The target is a polyketide cyclase/dehydrase from Actinomycetes.

Target sequence: MWQHEYTAETAAAPHAVWAVLSDLDHWTDWDTSMEAVALDGPFEVGGTVTMTPIGQEPIVSVITRIEPGRAYADRTGFGGAVLDFSHTLTALPNGGTRVVHRLEITGPDVDRLGPELGPMITEDFPEAMAALLARAERVA

Starting minibinder: SREEREEYARRFRAQAERLLRRYGVPAAEVEPLAQRIVARLLASDDLPGDFFVGLYAMTKRIKALAAQ

Backbone model:
Amino acid sequence: MWQHEYTAETAAAPHAVWAVLSDLDHWTDWDTSMEAVALDGPFEVGGTVTMTPIGQEPIVSVITRIEPGRAYADRTGFGGAVLDFSHTLTALPNGGTRVVHRLEITGPDVDRLGPELGPMITEDFPEAMAALLARAERVA
Amino acid sequence: SREEREEYARRFRAQAERLLRRYGVPAAEVEPLAQRIVARLLASDDLPGDFFVGLYAMTKRIKALAAQ
């Protein structure tokens, strides 16, 4: 398994972060690594999202976790690699939120594909996180 | 197979041109540069299972060119 996570904190409450994160049709408002993101049906575990990262073709991801105010996760596959993305939210004592954005790469070719794909994908995590949290602070 | 390589060539070329335009490469240079980049990627014998790695490698190369 190849993995990477990026952690940041905000004064915004978990429900404010969740409001931005769970609005998948506006994902590209804060995640500039994406050209397009479209929810293909109902927002539920097992539902699908069509995502187009900059420089890539459109991909279909499956929603794997929805815990309002706590977690959103999805999974996609490229050839011999499986990519699991998650955002997890933890309430802070001061009323704010700690957010962890995580990528796990697995599959038969992970030892070759993880080190090549992982860094290129996750280099955008800090910028996207900063924009997510800035938007959550405006909702509050 | 030959069919897979031809499909990869079309898909790589389309994305290379989009990226070059996105990063501000002059219009006259887009097609010749995309063709060279794709030709170098397709010279590898590891195409099956490597298409999406090729796209990321191509994106990194074009981003580096645009940063100059």

All structures here, and all judgments of whether binding rises, falls or holds, are computed rather than measured.

## Variant 1

What do R18Y and L55D do to the starting binder, the initial reference?

R18 forms a salt bridge with target E35, and L55 rests against target Q56. The variant is predicted to bind more weakly and is dropped. It cannot be placed reliably, but losing a charge pair and a nonpolar contact may explain the result.

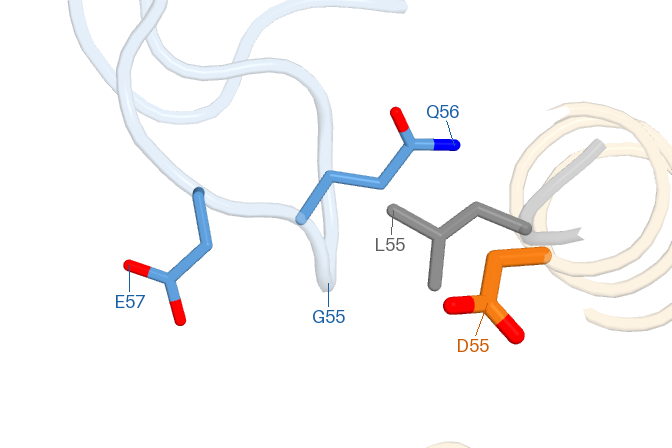
L55D near target G55, Q56 and E57, with the old side chain gray, the new one orange and target residues blue. Throughout, dashed lines are the polar contacts of just the one model drawn; some don't hold up in repeat predictions, and the text doesn't count them.

## Variant 2

Can small polar residues replace aromatic ones, as in F51N and Y56S?

F51 lies against target E57, while Y56 touches target Q56, L117, M120 and I121. Predicted binding is weaker, so the reference stands. No dependable pose emerges, though serine probably covers the target's hydrophobic helix face poorly.

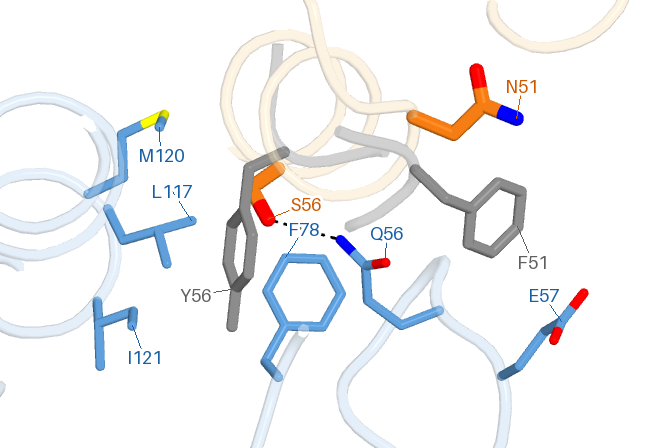
Y56S and F51N with target Q56, E57, L117, M120 and I121.

## Variant 3

How does R18Q fare with F51D?

R18 pairs with target E35, and F51 contacts target E57. This variant is expected to bind more weakly and is set aside. Its placement is uncertain, but removing a positive charge and adding a negative one plausibly suits these glutamates badly.

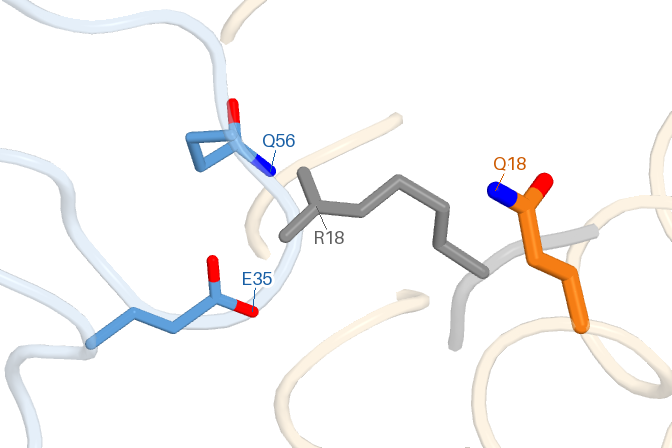
R18Q near target E35 and Q56.

## Variant 4

What follows from L55E and K63R in helix 3?

L55 touches target Q56, while K63 has no lasting partner. Weaker binding is predicted, and neither substitution is kept. Without a trustworthy pose, one can only suspect that a carboxylate at position 55 is costly to shield from water.

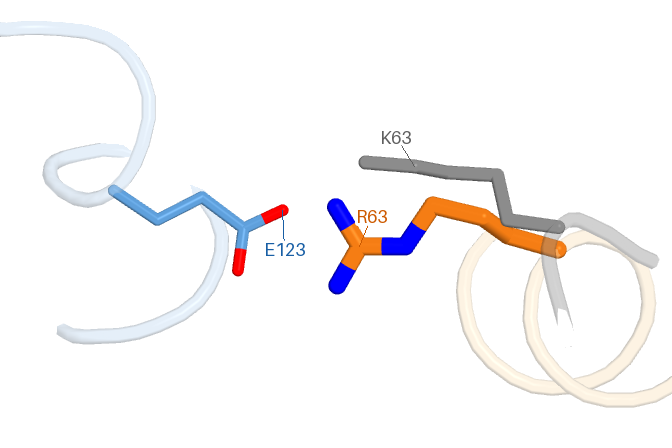
K63R near target E123, with the variant laid onto the reference pose.

## Variant 5

Does shortening side chains through Q15N and Y56L matter?

Q15 hydrogen-bonds to the backbone of target Q56, and Y56 spans target Q56, L117, M120 and I121. The variant is predicted to bind about as tightly as the reference, which stays. Its contacts are unresolved: both substitutions may be tolerated, or their effects may cancel.

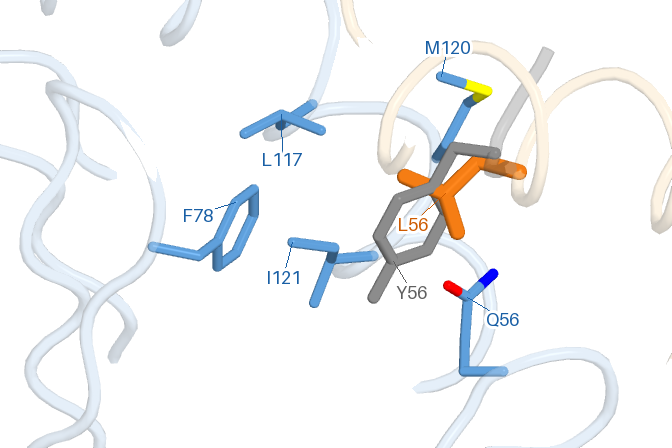
Y56L among target Q56, F78, L117, M120 and I121.

## Variant 6

What if Y56L comes with L41I instead?

L41, in helix 2, makes no regular target contact, whereas Y56 reaches from target Q56 to the hydrophobic helix face. The variant is predicted to bind more tightly and becomes the reference, carrying both substitutions forward.

I41 stays off the interface, L56 sits against target M120 and I121, and R18 loses its bridge to target E35. Leucine plausibly suits those nonpolar neighbours, but its share of the gain cannot be separated from that of L41I.

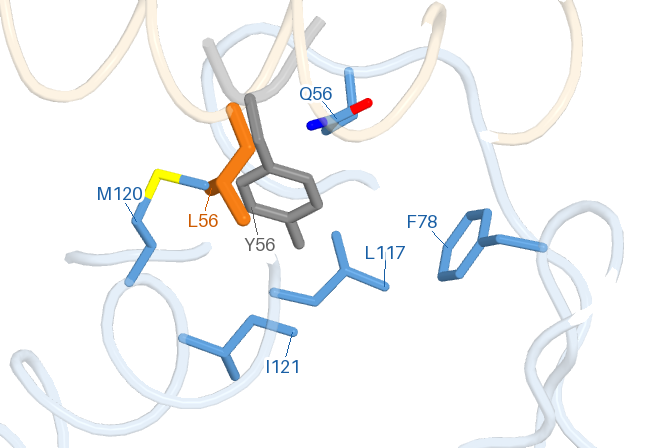
Y56L beside target L117, M120 and I121.

## Variant 7

How does this reference respond to Q15A and F52L?

Q15 lies along target G55 and Q56, bonding to the latter's backbone, and F52 meets target F78. Modelled binding weakens, and the pair is discarded. The pose is unclear, but alanine's side chain cannot hydrogen-bond, and leucine may match F78 less well than a ring does.

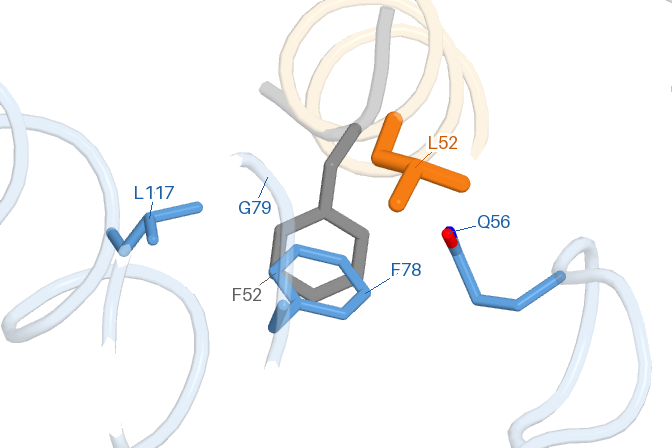
F52L with target Q56, F78, G79 and L117.

## Variant 8

What about Q15I with L55F?

Q15 and L55 both touch target Q56, with Q15 also bonding to its backbone and contacting target G55. The variant is predicted to bind far more weakly and is rejected. No reliable structure shows why; isoleucine's side chain cannot make that bond, and phenylalanine may crowd the loop.

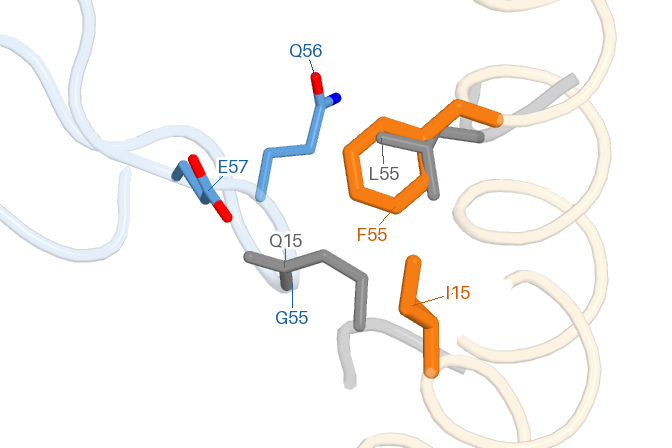
L55F and Q15I around target G55, Q56 and E57.

## Variant 9

What happens when Q15N accompanies G49E?

Q15 holds the target loop at G55 and Q56, while G49 only grazes target R112 and L113. The prediction is weaker binding, leaving the reference unchanged.

N15 merely brushes the loop, and E49 finds no stable partner. R18 gains bonds to target E35 and Q56, and L19 reaches target I54, but D50 loses its bridge to target R112. Asparagine may be too short to do glutamine's job.

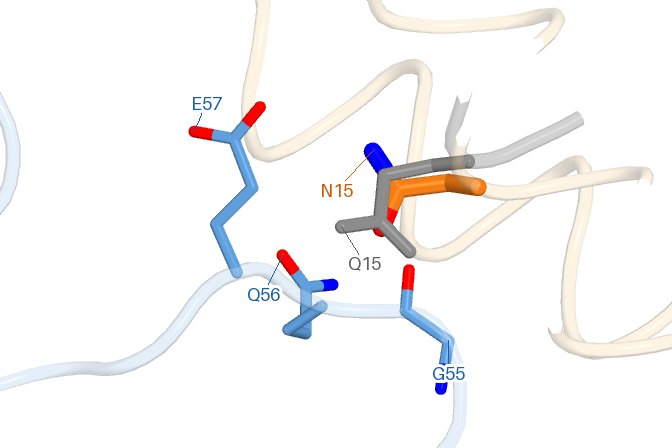
Q15N beside target G55, Q56 and E57.

## Variant 10

What comes of moving a positive charge through R22L and A57K?

R22 leans on target I54, and A57 on target M120. The variant is computed to bind more weakly and is not retained. Its geometry is uncertain, though lysine may be too long and polar for the space beside M120.

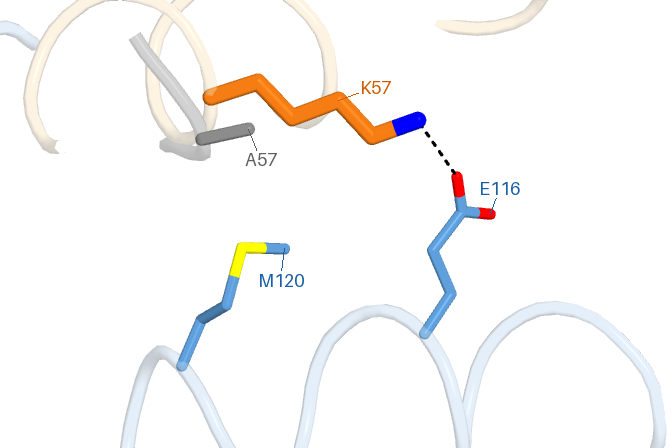
A57K near target E116 and M120.

## Variant 11

What is the effect of V30T and A64K?

Neither V30 in helix 2 nor A64 in helix 3 consistently touches the target. The variant is predicted to bind far more tightly, and both substitutions enter the reference.

T30 and K64 also lack persistent target contacts. Elsewhere, Q15 gains a hydrogen bond to the backbone of target G55, R22 bridges to target E35, and Y23 meets target I54. The binder may seat itself differently, but the contacts do not explain how either substitution would cause that.

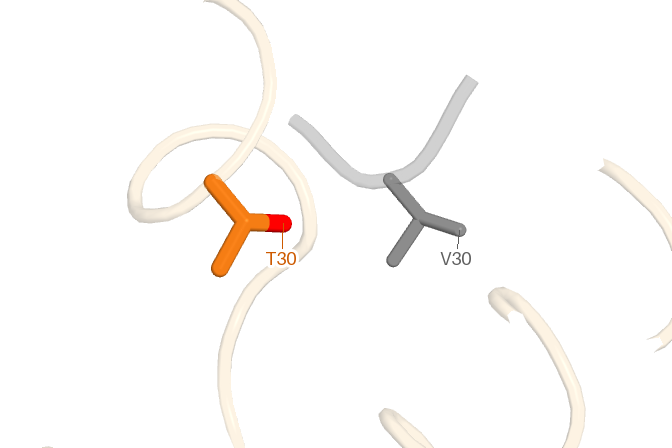
V30T, with the old binder laid onto the new pose and no target residue close enough to draw.

## Variant 12

How do R22L and Y23F in helix 1 compare with this reference?

R22 now pairs with target E35, and Y23 rests on target I54. Far weaker binding is predicted, so both original residues stay. The variant has no convincing pose. Leucine cannot form the salt bridge, a likely cost, although the missing tyrosine hydroxyl could also matter.

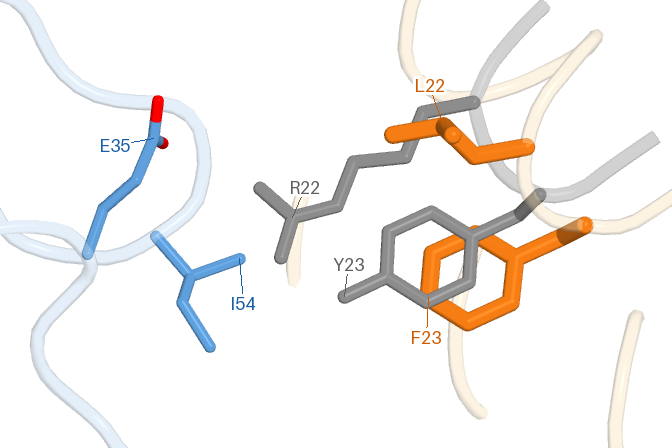
R22L and Y23F with target E35 and I54.

## Variant 13

What do P48E and F52L change?

P48 sits against target F78 and G79. F52 contacts target Q56, I59, F78 and L117, and its backbone bonds to Q56. The variant is predicted to bind more weakly and is left behind.

E48 keeps the F78 contact and bonds to the G79 backbone. L52 retains only F78 and L117, and Q15 loses its bond to target Q56. Leucine probably fills this site less completely.

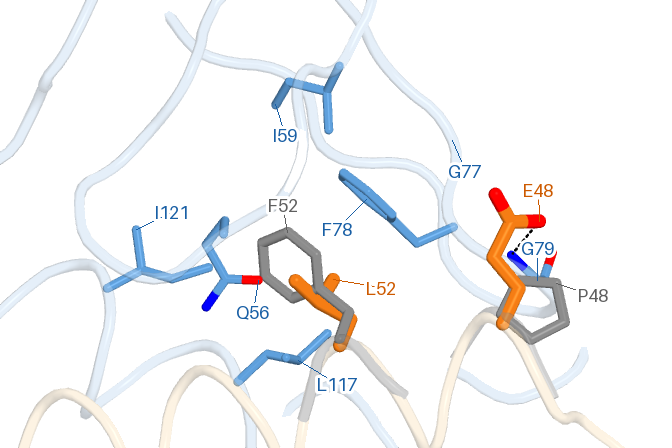
F52L and P48E among target Q56, I59, F78, G79 and L117.

## Variant 14

How does the interface take the polar substitutions F52K and L55Q?

F52 nestles among target Q56, I59, F78 and L117, with L55 also against Q56. Predicted binding is far weaker, and the reference holds.

K52 keeps the backbone bond but otherwise touches only F78, and Q55 skims the loop. Q15 and Y23 lose loop contacts too. Stripping nonpolar surface from the centre seems to loosen its surroundings.

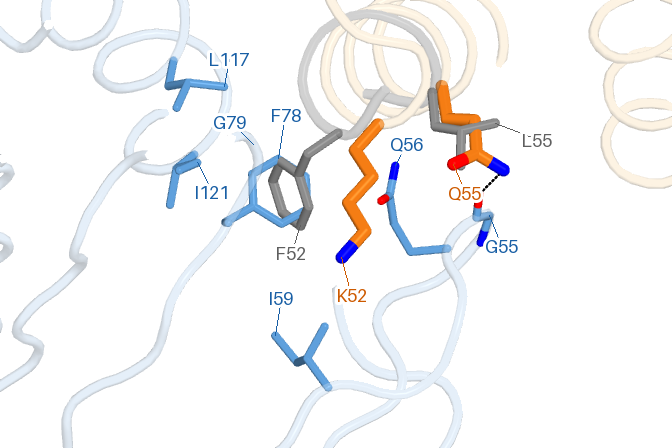
F52K and L55Q with target G55, Q56, I59, F78 and L117.

## Variant 15

Where does combining R40N with G49M lead?

R40 bridges to target E116 while lying near the like-charged target R112. G49 scarcely reaches target F78, G79 and L113. The variant is expected to bind more weakly and is not adopted.

N40 leaves the interface, while M49 contacts target F78, A81, L113 and L117. D46 loses its bridge to R112, P48 parts from F78, and R18 replaces R22 at target E35. The added hydrophobic contact apparently fails to repay these losses.

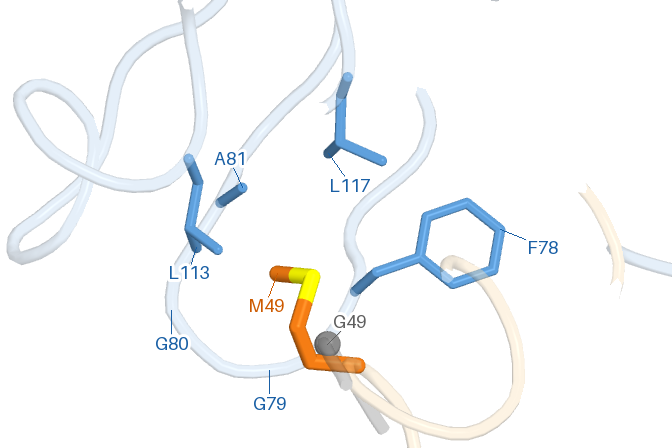
G49M among target F78, A81, L113 and L117.

## Variant 16

What if F52L is paired with P48S?

P48 covers target F78 and G79, and F52 fills the neighbouring site by target I59 and L117. The variant is predicted to bind far more weakly and is dropped. With no reliable pose, a tentative explanation is that both substitutions thin the contact around F78.

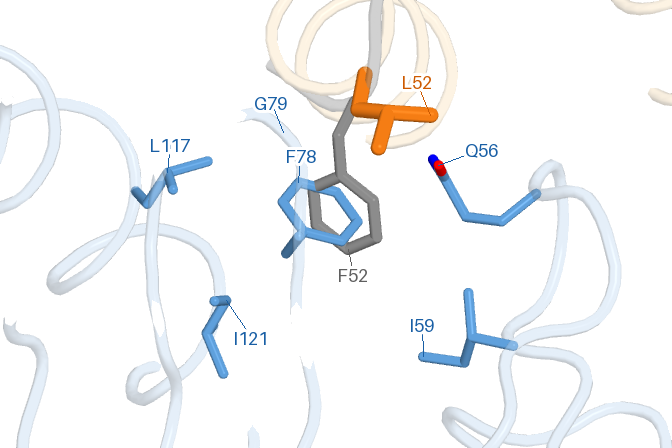
F52L near target Q56, I59, F78 and L117.

## What the target wants

Which design comes out best?

Variant 11, carrying V30T, L41I, Y56L and A64K, is predicted to bind far more tightly than the start, with a confidently modelled interface.

Final sequence: SREEREEYARRFRAQAERLLRRYGVPAAETEPLAQRIVARILASDDLPGDFFVGLLAMTKRIKKLAAQ

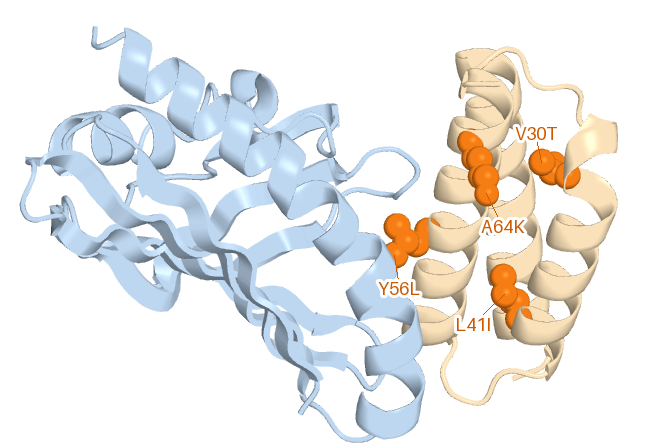
The final complex, with the target pale blue, the binder pale orange and side chains that differ from the start as orange spheres.

What do the predictions favor?

They favor a nonpolar centre on helix 3: proline at 48 and phenylalanine at 52 against target F78, leucine at 55 beside target Q56, and leucine at 56 and a small residue at 57 against target M120. On helix 1, they favor glutamine at 15, long enough to bond to the target's loop backbone, and tyrosine at 23 against target I54.

Complementary charges surround this centre. Binder R11, R22 and R40 pair with target E57, E35 and E116 respectively, binder K60 with target E123 and D124, and binder D46 and D50 with target R112.

The predictions argue against polar replacements at 51, 52 and 55, leucine at 22 or 52, and extra bulk at 49, 55 or 57. Positions outside the interface also deserve attention. Because every variant pairs its substitutions, these preferences for single positions remain inferences.